Researcher: This site poses a problem of mixed chemistry: a long, largely hydrophobic helical surface with charged side chains along it. The target is large ribosomal subunit protein uL10 from Francisella tularensis subsp. holarctica.

Target sequence: MALRIEDKKAIVAEVAEQVSSALSAAVADYRGLTVNQMTSLRKQARESGVYLRVVRNNLARLAIKGTEFECLADALKGPLVLALSKDEPGAAAKLFKNFQKDHNAFEVKNLAMSGELFGPEKLDDFAKLPTREEALATLLNIMQAPVTKFVRTLNEIPSQAVRVFAAVGDSK

Starting minibinder: SRERRRRLLRELKAEFAEVAKAFDKAKKALEEFARNQGDELFKRIIRLLEEIFEVLRRLFERGVRELEQ

The predicted pose of the binder on its target:
């Protein structure tokens, strides 16, 4: 059944809304996947918080126009599936990397982030992007040791800095 | 004692240099994450780190002055 103009506008609007909130994007050639394999990919996408959609390239170009993902427009050639990371910046790349490993017919074509287009060689780098929580935990761990050593040495000085902390404690 | 003051001064300078390096590394990583995602939480964390570092810098400067007297 051919899509009506109204249906095409609705698809573009839906995809454009998802694109506007996305952290990163990836596109892949899905030719050669069975229906069951594609259903598995869709299931994994839902579980990973990834918006996954097979969209006609002309509609996808309209949806990404004026966004930081407009750089993908020239990469939209052939039958592609679009994946958008919603909550974690590496989610789409992790999904595609893991799926490509198990299904040779699935081929990642391009990735995009922050207005920049990347080739498939960057797939591993995108997949390794930390979550928000992982990034914060790592940064806190890096700072803890040097700050602790510094404060310990300050406390060996009979100085105004040490007395300031004691004075706060005694102000009751 | 004079030897204890010299030891503390050397340690304090080296340790503050490591604090400064750790804060700079953390700030740069957070700035890249905030730029890529426009996340106000990370921007607020960056401002907090800058405030904490300023306090530590002031404590360092006071400690150096006390040890050099």
């Amino acid at each position: 059944m051919a899509l009506r103009i109204e249906d095409k506008k609705a698809i573009v609007a839906e995809v454009a809304e998802q694109v506007s909130s996305a952290l990163s994007a990836a596109v892949a050639d899905y030719r050669g996947l069975t229906v069951n394999q594609m259903t598995s990919l869709r299931k994994q996408a839902r579980e990973s918080g990834v918006y996954l959609r097979v969209v006609r390239n002309n509609l996808a170009r309209l949806a990404i126009k004026g966004t930081e993902f407009e750089c993908l427009a020239d990469a939209l050639k052939g039958p592609l599936v679009l994946a958008l990371s919603k909550d974690e910046p590496g989610a789409a790349a992790k999904l595609f990397k893991n799926f490509q490993k198990d299904h040779n017919a699935f081929e990642v074509k391009n990735l995009a982030m922050s207005g920049e287009l990347f080739g498939p060689e960057k797939l591993d780098d995108f997949a390794k992007l930390p979550t928000r929580e992982e990034a914060l935990a790592t940064l806190l761990n890096i700072m803890q040791a040097p700050v602790t050593k510094f404060v310990r040495t300050l406390n060996e000085i009979p100085s105004q800095a040490v007395r300031v902390f004691a004075a706060v404690g005694d102000s009751k | 004692s004079r030897e204890r003051r010299r030891r503390l001064l050397r340690e304090l300078k080296a340790e503050f240099a490591e604090v400064a390096k750790a804060f700079d590394k953390a700030k740069k990583a957070l700035e890249e994450f905030a730029r890529n995602q426009g996340d106000e939480l990370f921007k607020r964390i960056i401002r907090l780190l800058e405030e904490i570092f300023e306090v530590l810098r002031r404590l360092f400067e006071r400690g150096v002055r006390e040890l050099e007297q």

How do they meet?

Modeller: The binder lays two helices along that surface. It has 69 residues, so any higher number belongs to the target. Every structure and outcome here is computed, and none reflects a measured affinity.

Researcher: What happens with Glu11Arg and Ala29Leu in the binder?

Modeller: Glu11 sits near the target's like-charged Glu156, and Ala29 grazes Leu139. The mutant is a slightly better predicted binder and becomes the current lead. Arg11 forms a salt bridge with Glu156 and a hydrogen bond with Thr153, while Leu29 rests against Leu139. Relieving repulsion probably helps, though the added packing may too, and the binder's Arg4 and Arg7 lose their hold on Glu156.

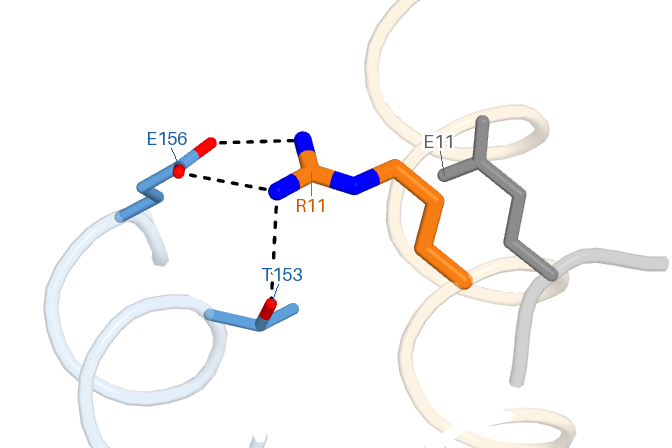
Glu11Arg, with the old side chain gray, the new one orange, and target Thr153 and Glu156 blue. In every panel, a dashed line is a polar contact in that particular model; some don't hold up in repeat predictions, and the text doesn't count them.

Researcher: And Arg4Trp, Glu15Gln and Val19Ile, all in the first helix?

Modeller: Arg4 now lacks a steady partner. Glu15 lies against Lys149 and Phe150 and hydrogen-bonds to Thr153, while Val19 covers Pro146, Val147 and Phe150. The combination is predicted to be severely damaging. No reliable binding arrangement emerges, so contacts cannot explain it, although crowding at position 19 is possible.

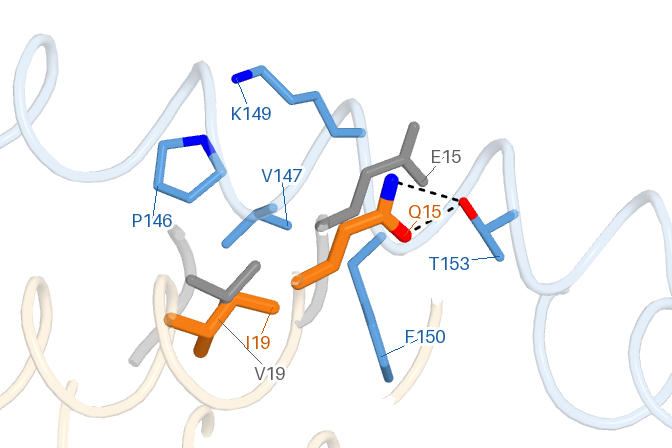
Glu15Gln and Val19Ile with target Pro146, Lys149, Phe150 and Thr153.

Researcher: What about Phe33Leu with Glu66Ile?

Modeller: Phe33 rests on Pro130 and Ala135, and Glu66, late in the second helix, brushes Ile157. Predicted binding is about the same, so the current lead stays. Ile66 meets Ile157 and Ala161, but Leu33 keeps only Pro130, and the binder's Asp39 loses its salt bridge to Arg132. Gains and losses may cancel.

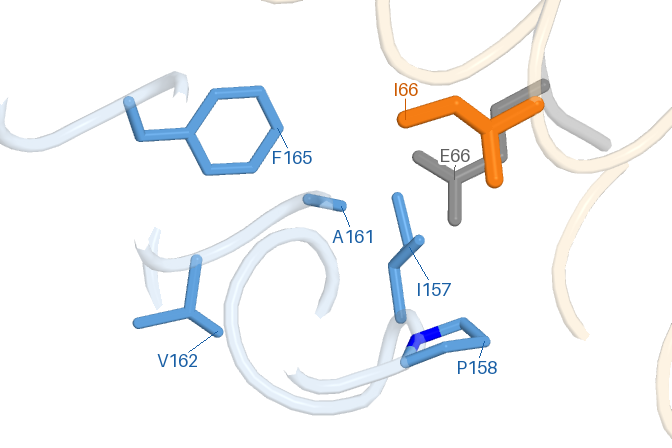
Glu66Ile with target Ile157, Ala161 and Phe165.

Researcher: How do Phe16Val and Gly63Lys fare?

Modeller: Phe16 lies against the target's Phe150, and Gly63 just reaches Ile157. This mutant is far less likely to bind, by the model, and has no dependable placement. Losing aromatic packing could be responsible, as could putting a long, charged side chain beside a hydrophobic one.

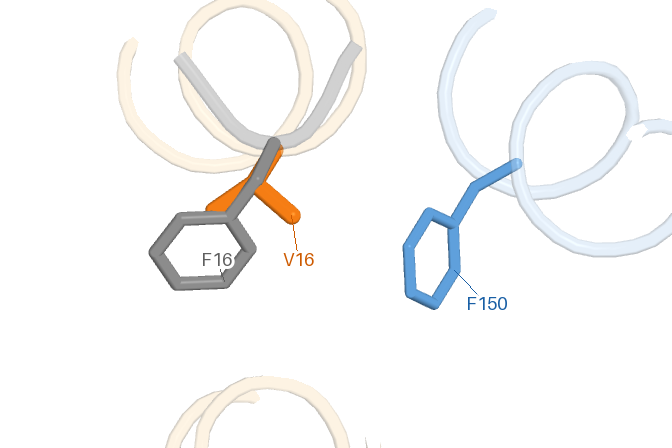
Phe16Val with target Phe150, the old binder laid onto the new pose.

Researcher: Take Phe42Tyr and Glu66Met, at opposite ends of the second helix.

Modeller: Phe42 contacts Arg132 and Leu136, while Glu66 skims Ile157. The pair is predicted to be tolerated, without displacing the current lead. Met66 settles against Ile157, perhaps offsetting the looser fit of Tyr42, which only grazes Arg132, Ala135 and Leu136.

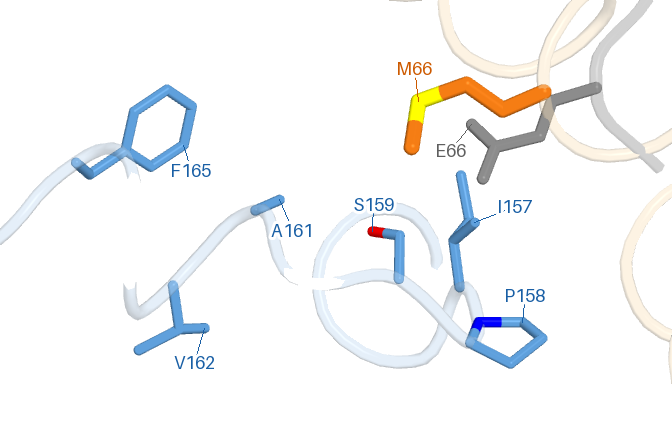
Glu66Met with target Ile157, Ser159 and Ala161.

Researcher: What of Glu15Gln, Arg62Trp and Glu66Leu?

Modeller: Glu15 engages Lys149, Phe150 and Thr153, Arg62 has no consistent contact, and Glu66 brushes Ile157. The result is a poorer predicted binder. Gln15 keeps those partners, Trp62 reaches Phe165, Val168 and Gly169, and Leu66 covers Ile157, Ala161 and Phe165. However, the binder's Ala22 loses Ile142 and Pro146, and Ala26 loses Met143. Packing at the edge may come at the centre's expense, or the missing charge at 15 may matter.

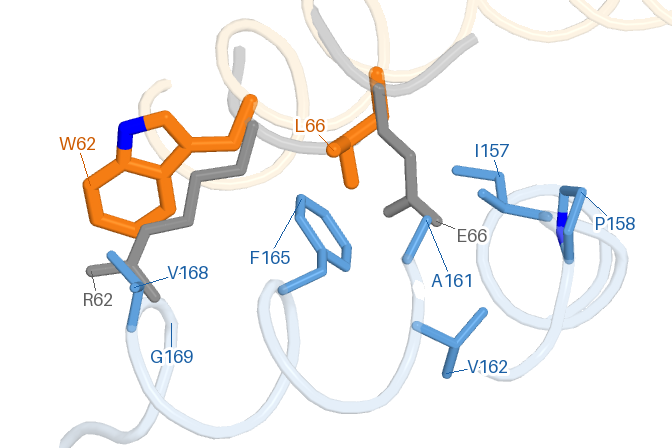
Glu66Leu and Arg62Trp with target Ile157, Ala161, Phe165 and Val168.

Researcher: And Glu15Asp with Gln37Phe?

Modeller: Glu15 has those same partners, and Gln37, ending the first helix, lightly touches Pro89 and Pro130. These changes are predicted to stabilize the complex, and both are carried forward. Asp15 retains the contacts and adds a salt bridge to Lys149, while Phe37 lies against Pro89, Thr131 and Arg132. The shorter acid seems to place its charge better, and the ring offers more packing surface. Either could account for the gain.

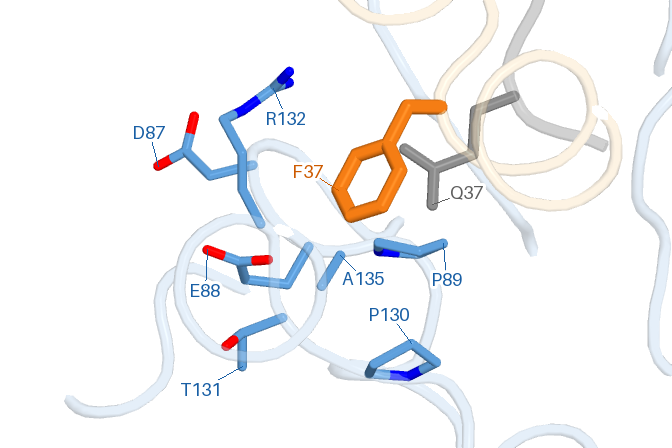
Gln37Phe with target Pro89, Pro130, Thr131 and Arg132.

Researcher: What do Leu8Ile, Phe33Leu and Arg62Ala do?

Modeller: Leu8 leans on Glu156, Phe33 spans Pro130, Ala135 and Leu139, and Arg62 remains unengaged. By the model, binding is about equally likely, and the current lead stands. Ile8 keeps Glu156, Leu33 holds only Ala135, and Ala62 skims Val164, Ala167 and Val168. The binder's Leu29 picks up Thr138 and Leu139, possibly compensating for the lost ring.

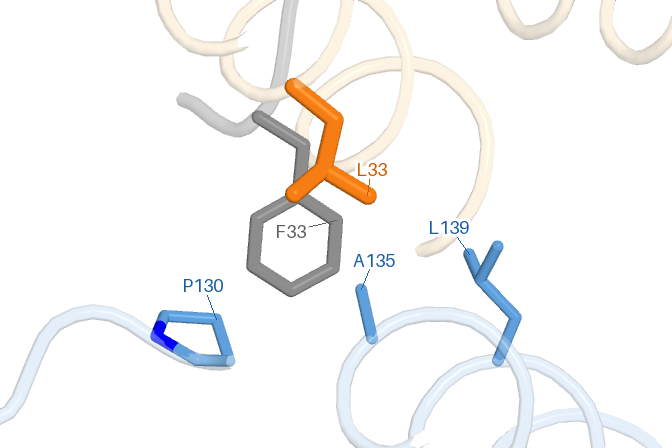
Phe33Leu with target Pro130, Ala135 and Leu139.

Researcher: How about Leu30Ile with Phe42Tyr?

Modeller: Leu30 sits against Leu139, and Phe42 against Ala135 and Leu136. This pair is predicted to destabilize the complex slightly. The binder shifts, leaving Ile30 just touching Ala135, while Tyr42 meets Leu129 and Pro130 and hydrogen-bonds to the latter's backbone. Since Tyr42 is tolerated alongside Met66, the cost may come from the branched Ile30 or from the combination.

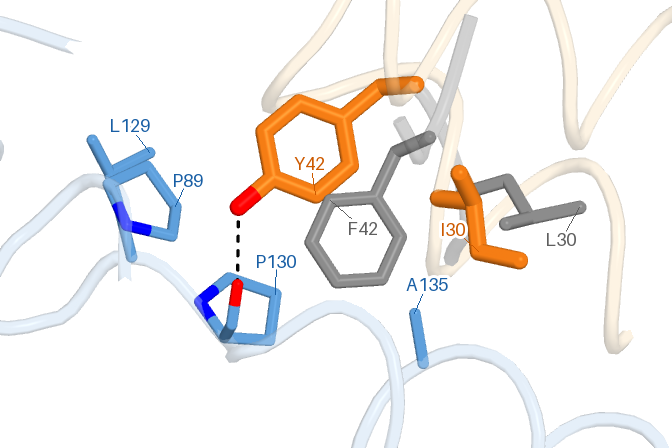
Phe42Tyr and Leu30Ile with target Leu129, Pro130 and Ala135, the old binder laid onto the new pose.

Researcher: And Phe33Tyr with Arg62Val?

Modeller: Phe33 covers Pro130, Ala135 and Leu139, whereas Arg62 has no regular partner. The mutant is less likely to bind, by the model. Val62 gains Val164 and Phe165, but Tyr33 loses Leu139, and the binder's Phe23 and Lys25 lose Val147 and Ile142, respectively. A hydroxyl may suit this nonpolar patch poorly, though its effect is not isolated.

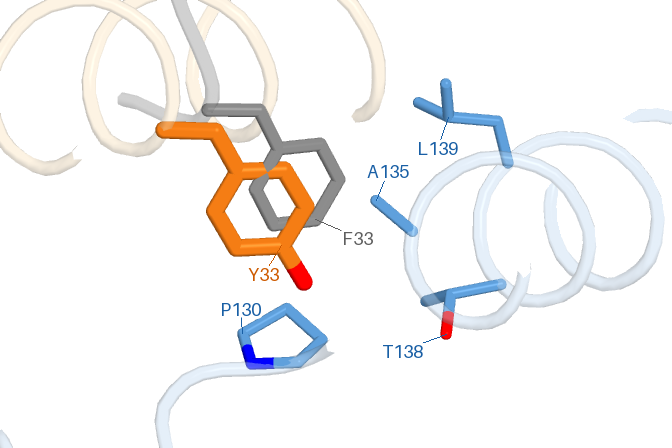
Phe33Tyr with target Pro130, Ala135, Thr138 and Leu139.

Researcher: What follows from Leu8Gln and Leu56Met?

Modeller: Leu8 contacts Glu156, and Leu56, in the second helix, contacts Val147 and Phe150. Both changes are predicted to be tolerated together, but neither is kept. Gln8 only brushes Glu156, while Met56 preserves both contacts, suggesting that a flexible hydrophobic chain can stand in for leucine there.

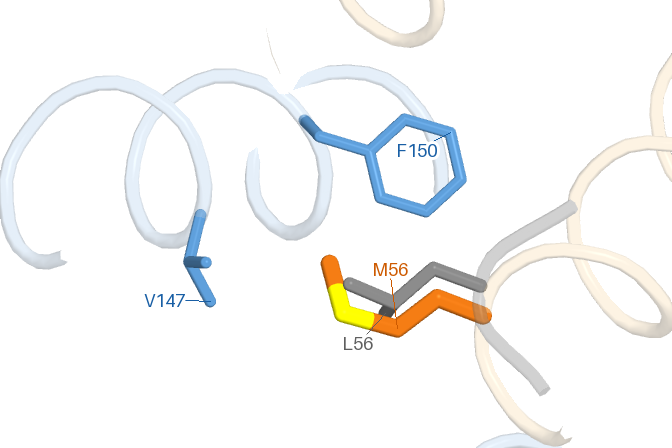
Leu56Met with target Val147 and Phe150.

Researcher: Consider Asp15Ile and Val19Trp.

Modeller: Asp15 pairs with Lys149 and contacts Phe150 and Thr153, and Val19 nestles against Pro146, Val147 and Phe150. This is a far poorer predicted binder, with no trustworthy bound structure. Removing a salt bridge and a hydrogen bond while adding bulk one turn away plausibly disrupts the fit.

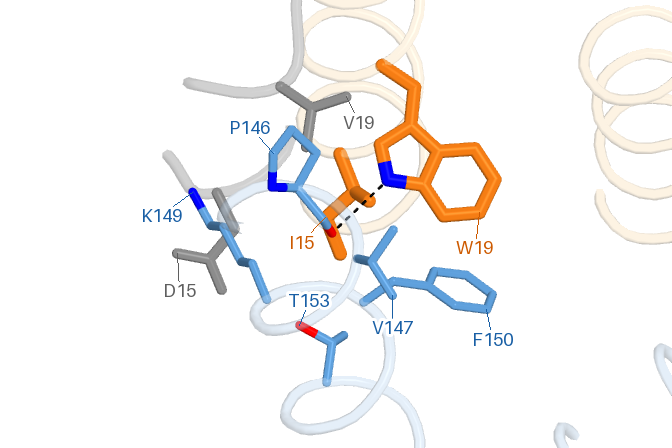
Val19Trp and Asp15Ile with target Pro146, Val147, Lys149 and Phe150.

Researcher: What about Leu30Ala, Phe37Arg and Arg62Pro?

Modeller: Leu30 touches Leu139, Phe37 rests on Pro89, Thr131 and Arg132, and Arg62 holds nothing steadily. The set is predicted to be advantageous and becomes the current lead. Ala30 still reaches Leu139. Arg37 forms a salt bridge with Glu88 in a target loop, despite lying against the like-charged Arg132. Pro62 grazes Gln160 and Arg163, and the binder's Leu59 gains Arg163. The new charge pair is a plausible cause, but no change is isolated, and proline usually strains a helix.

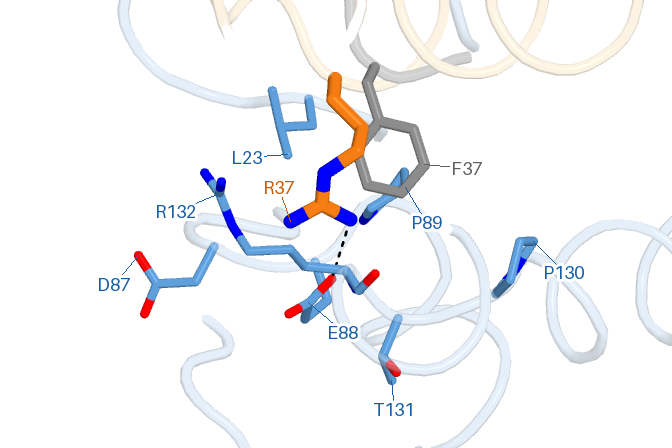
Phe37Arg with target Glu88, Pro89, Thr131 and Arg132.

Researcher: How do Val19Trp, Leu59Lys and Pro62Glu compare?

Modeller: Val19 now contacts Pro146 and Phe150. Leu59 contacts Leu154, Arg163 and Ala167, and Pro62 skims Gln160 and Arg163. These changes are predicted to destabilize the complex. Trp19 covers Met143, Pro146 and Val147 but leaves Phe150, while the binder's Phe23 loses Met143 and Val147, as though crowded out. Lys59 keeps only Leu154, perhaps repelled by Arg163, and Glu62 finds no lasting partner.

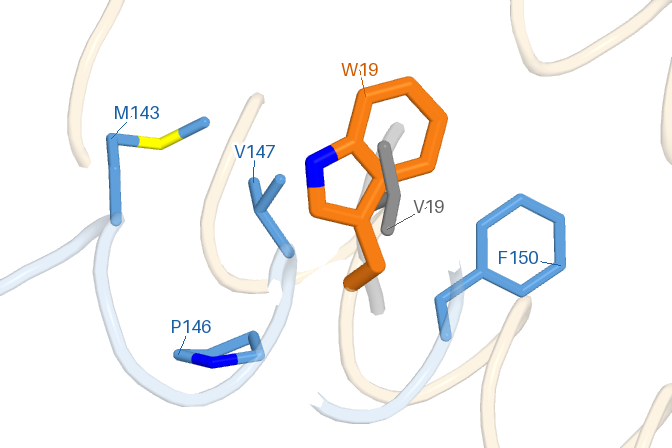
Val19Trp with target Met143, Pro146, Val147 and Phe150.

Researcher: And Ala22Tyr, Leu29His and Leu56Ile?

Modeller: Ala22 fits against Ile142 and Pro146, Leu29 lightly touches Thr138, Leu139 and Ile142, and Leu56 covers Val147 and Phe150. By the model, binding becomes far less likely. Tyr22 keeps both partners, His29 meets Ile142, and Ile56 retains only Phe150. Asp15 loses its salt bridge, and Phe23 loses Met143. Tyrosine may wedge the helices apart, although the contacts do not clearly explain so large a drop.

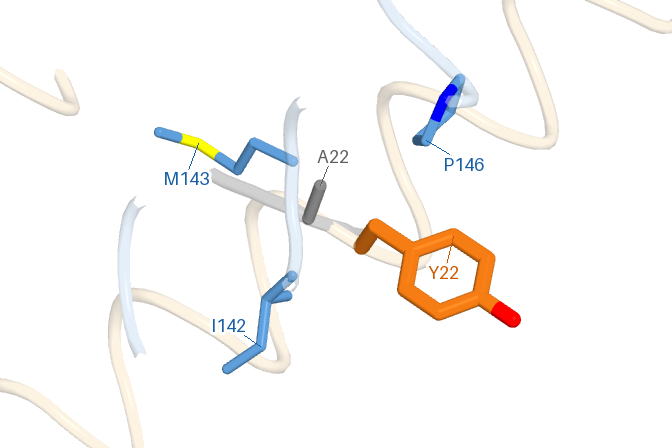
Ala22Tyr with target Ile142, Met143 and Pro146.

Researcher: What happens with Arg11His, Phe33Val and Gly63Gln?

Modeller: Arg11 bonds to Thr153 and Glu156, Phe33 spans Pro130, Ala135 and Leu139, and Gly63 brushes Ile157 and Gln160. The combination is predicted to be damaging. His11 merely grazes Thr153, and Val33 keeps only Ala135. Gln63 gains Leu154 and Ile157, apparently too little to replace the lost salt bridge and packing.

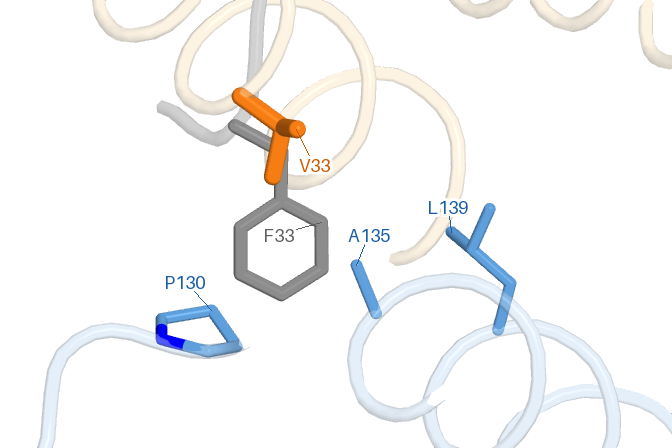
Phe33Val with target Pro130, Ala135 and Leu139.

Researcher: And Leu8Ile, Lys25Glu and Asn36Ile?

Modeller: Leu8 lies on Glu156 and Ile157, and Lys25 on Ile142. Asn36 skims the target's Leu23, Pro89, Met113 and Leu129. The mutant is a poorer predicted binder. Ile8 keeps Ile157, Glu25 scarcely reaches Ile142, Ile36 meets Pro89, and Asp15 loses its salt bridge. Ile8 is tolerated in another mutant, so suspicion falls on the other changes, perhaps the loss of lysine's long hydrocarbon stem.

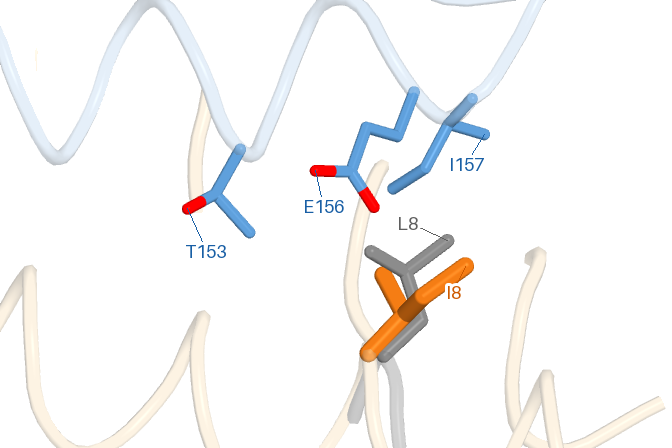
Leu8Ile with target Thr153, Glu156 and Ile157.

Researcher: Which design ranks best overall?

Modeller: The one carrying Glu11Arg, Glu15Asp, Ala29Leu, Leu30Ala, Gln37Arg and Arg62Pro. It is a far better predicted binder than the start, with moderate confidence in its modelled interface.

Its sequence: SRERRRRLLRRLKADFAEVAKAFDKAKKLAEEFARNRGDELFKRIIRLLEEIFEVLRRLFEPGVRELEQ

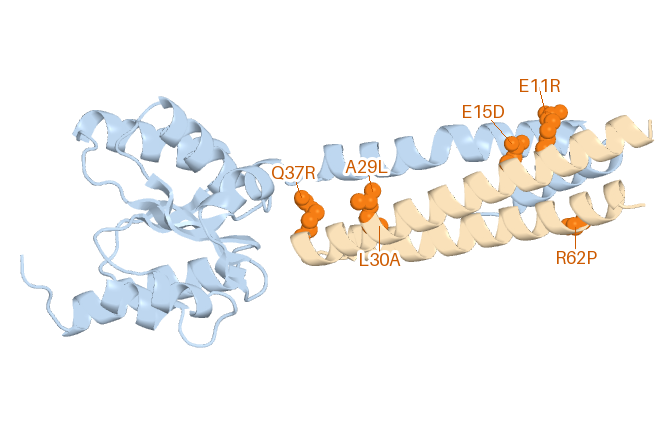
The final complex, with the target pale blue, the binder pale orange, and side chains that differ from the start as orange spheres.

Researcher: What does this target want from a binder?

Modeller: The predictions favor a close-fitting hydrophobic centre. Binder Leu12, Phe16, Val19, Leu56 and Phe60 surround the target's Phe150, while Phe23, Ala26 and Leu49 cover Met143. Ala30, Phe33 and Phe42 meet Leu139, with leucine tolerated at 33. Around that centre, they favor complementary charges: Arg11 for Glu156, Asp15 for Lys149, Arg37 for Glu88 and Asp39 for Arg132.

They disfavor mutants that enlarge positions 19 or 22, remove the acid at 15, shrink Phe16 or replace Gly63, although each of those changes comes with others. Extra hydrophobic contact from positions 62 and 66 brings no predicted gain in these mutants, so preserving the central fit appears to matter more than extending the edge.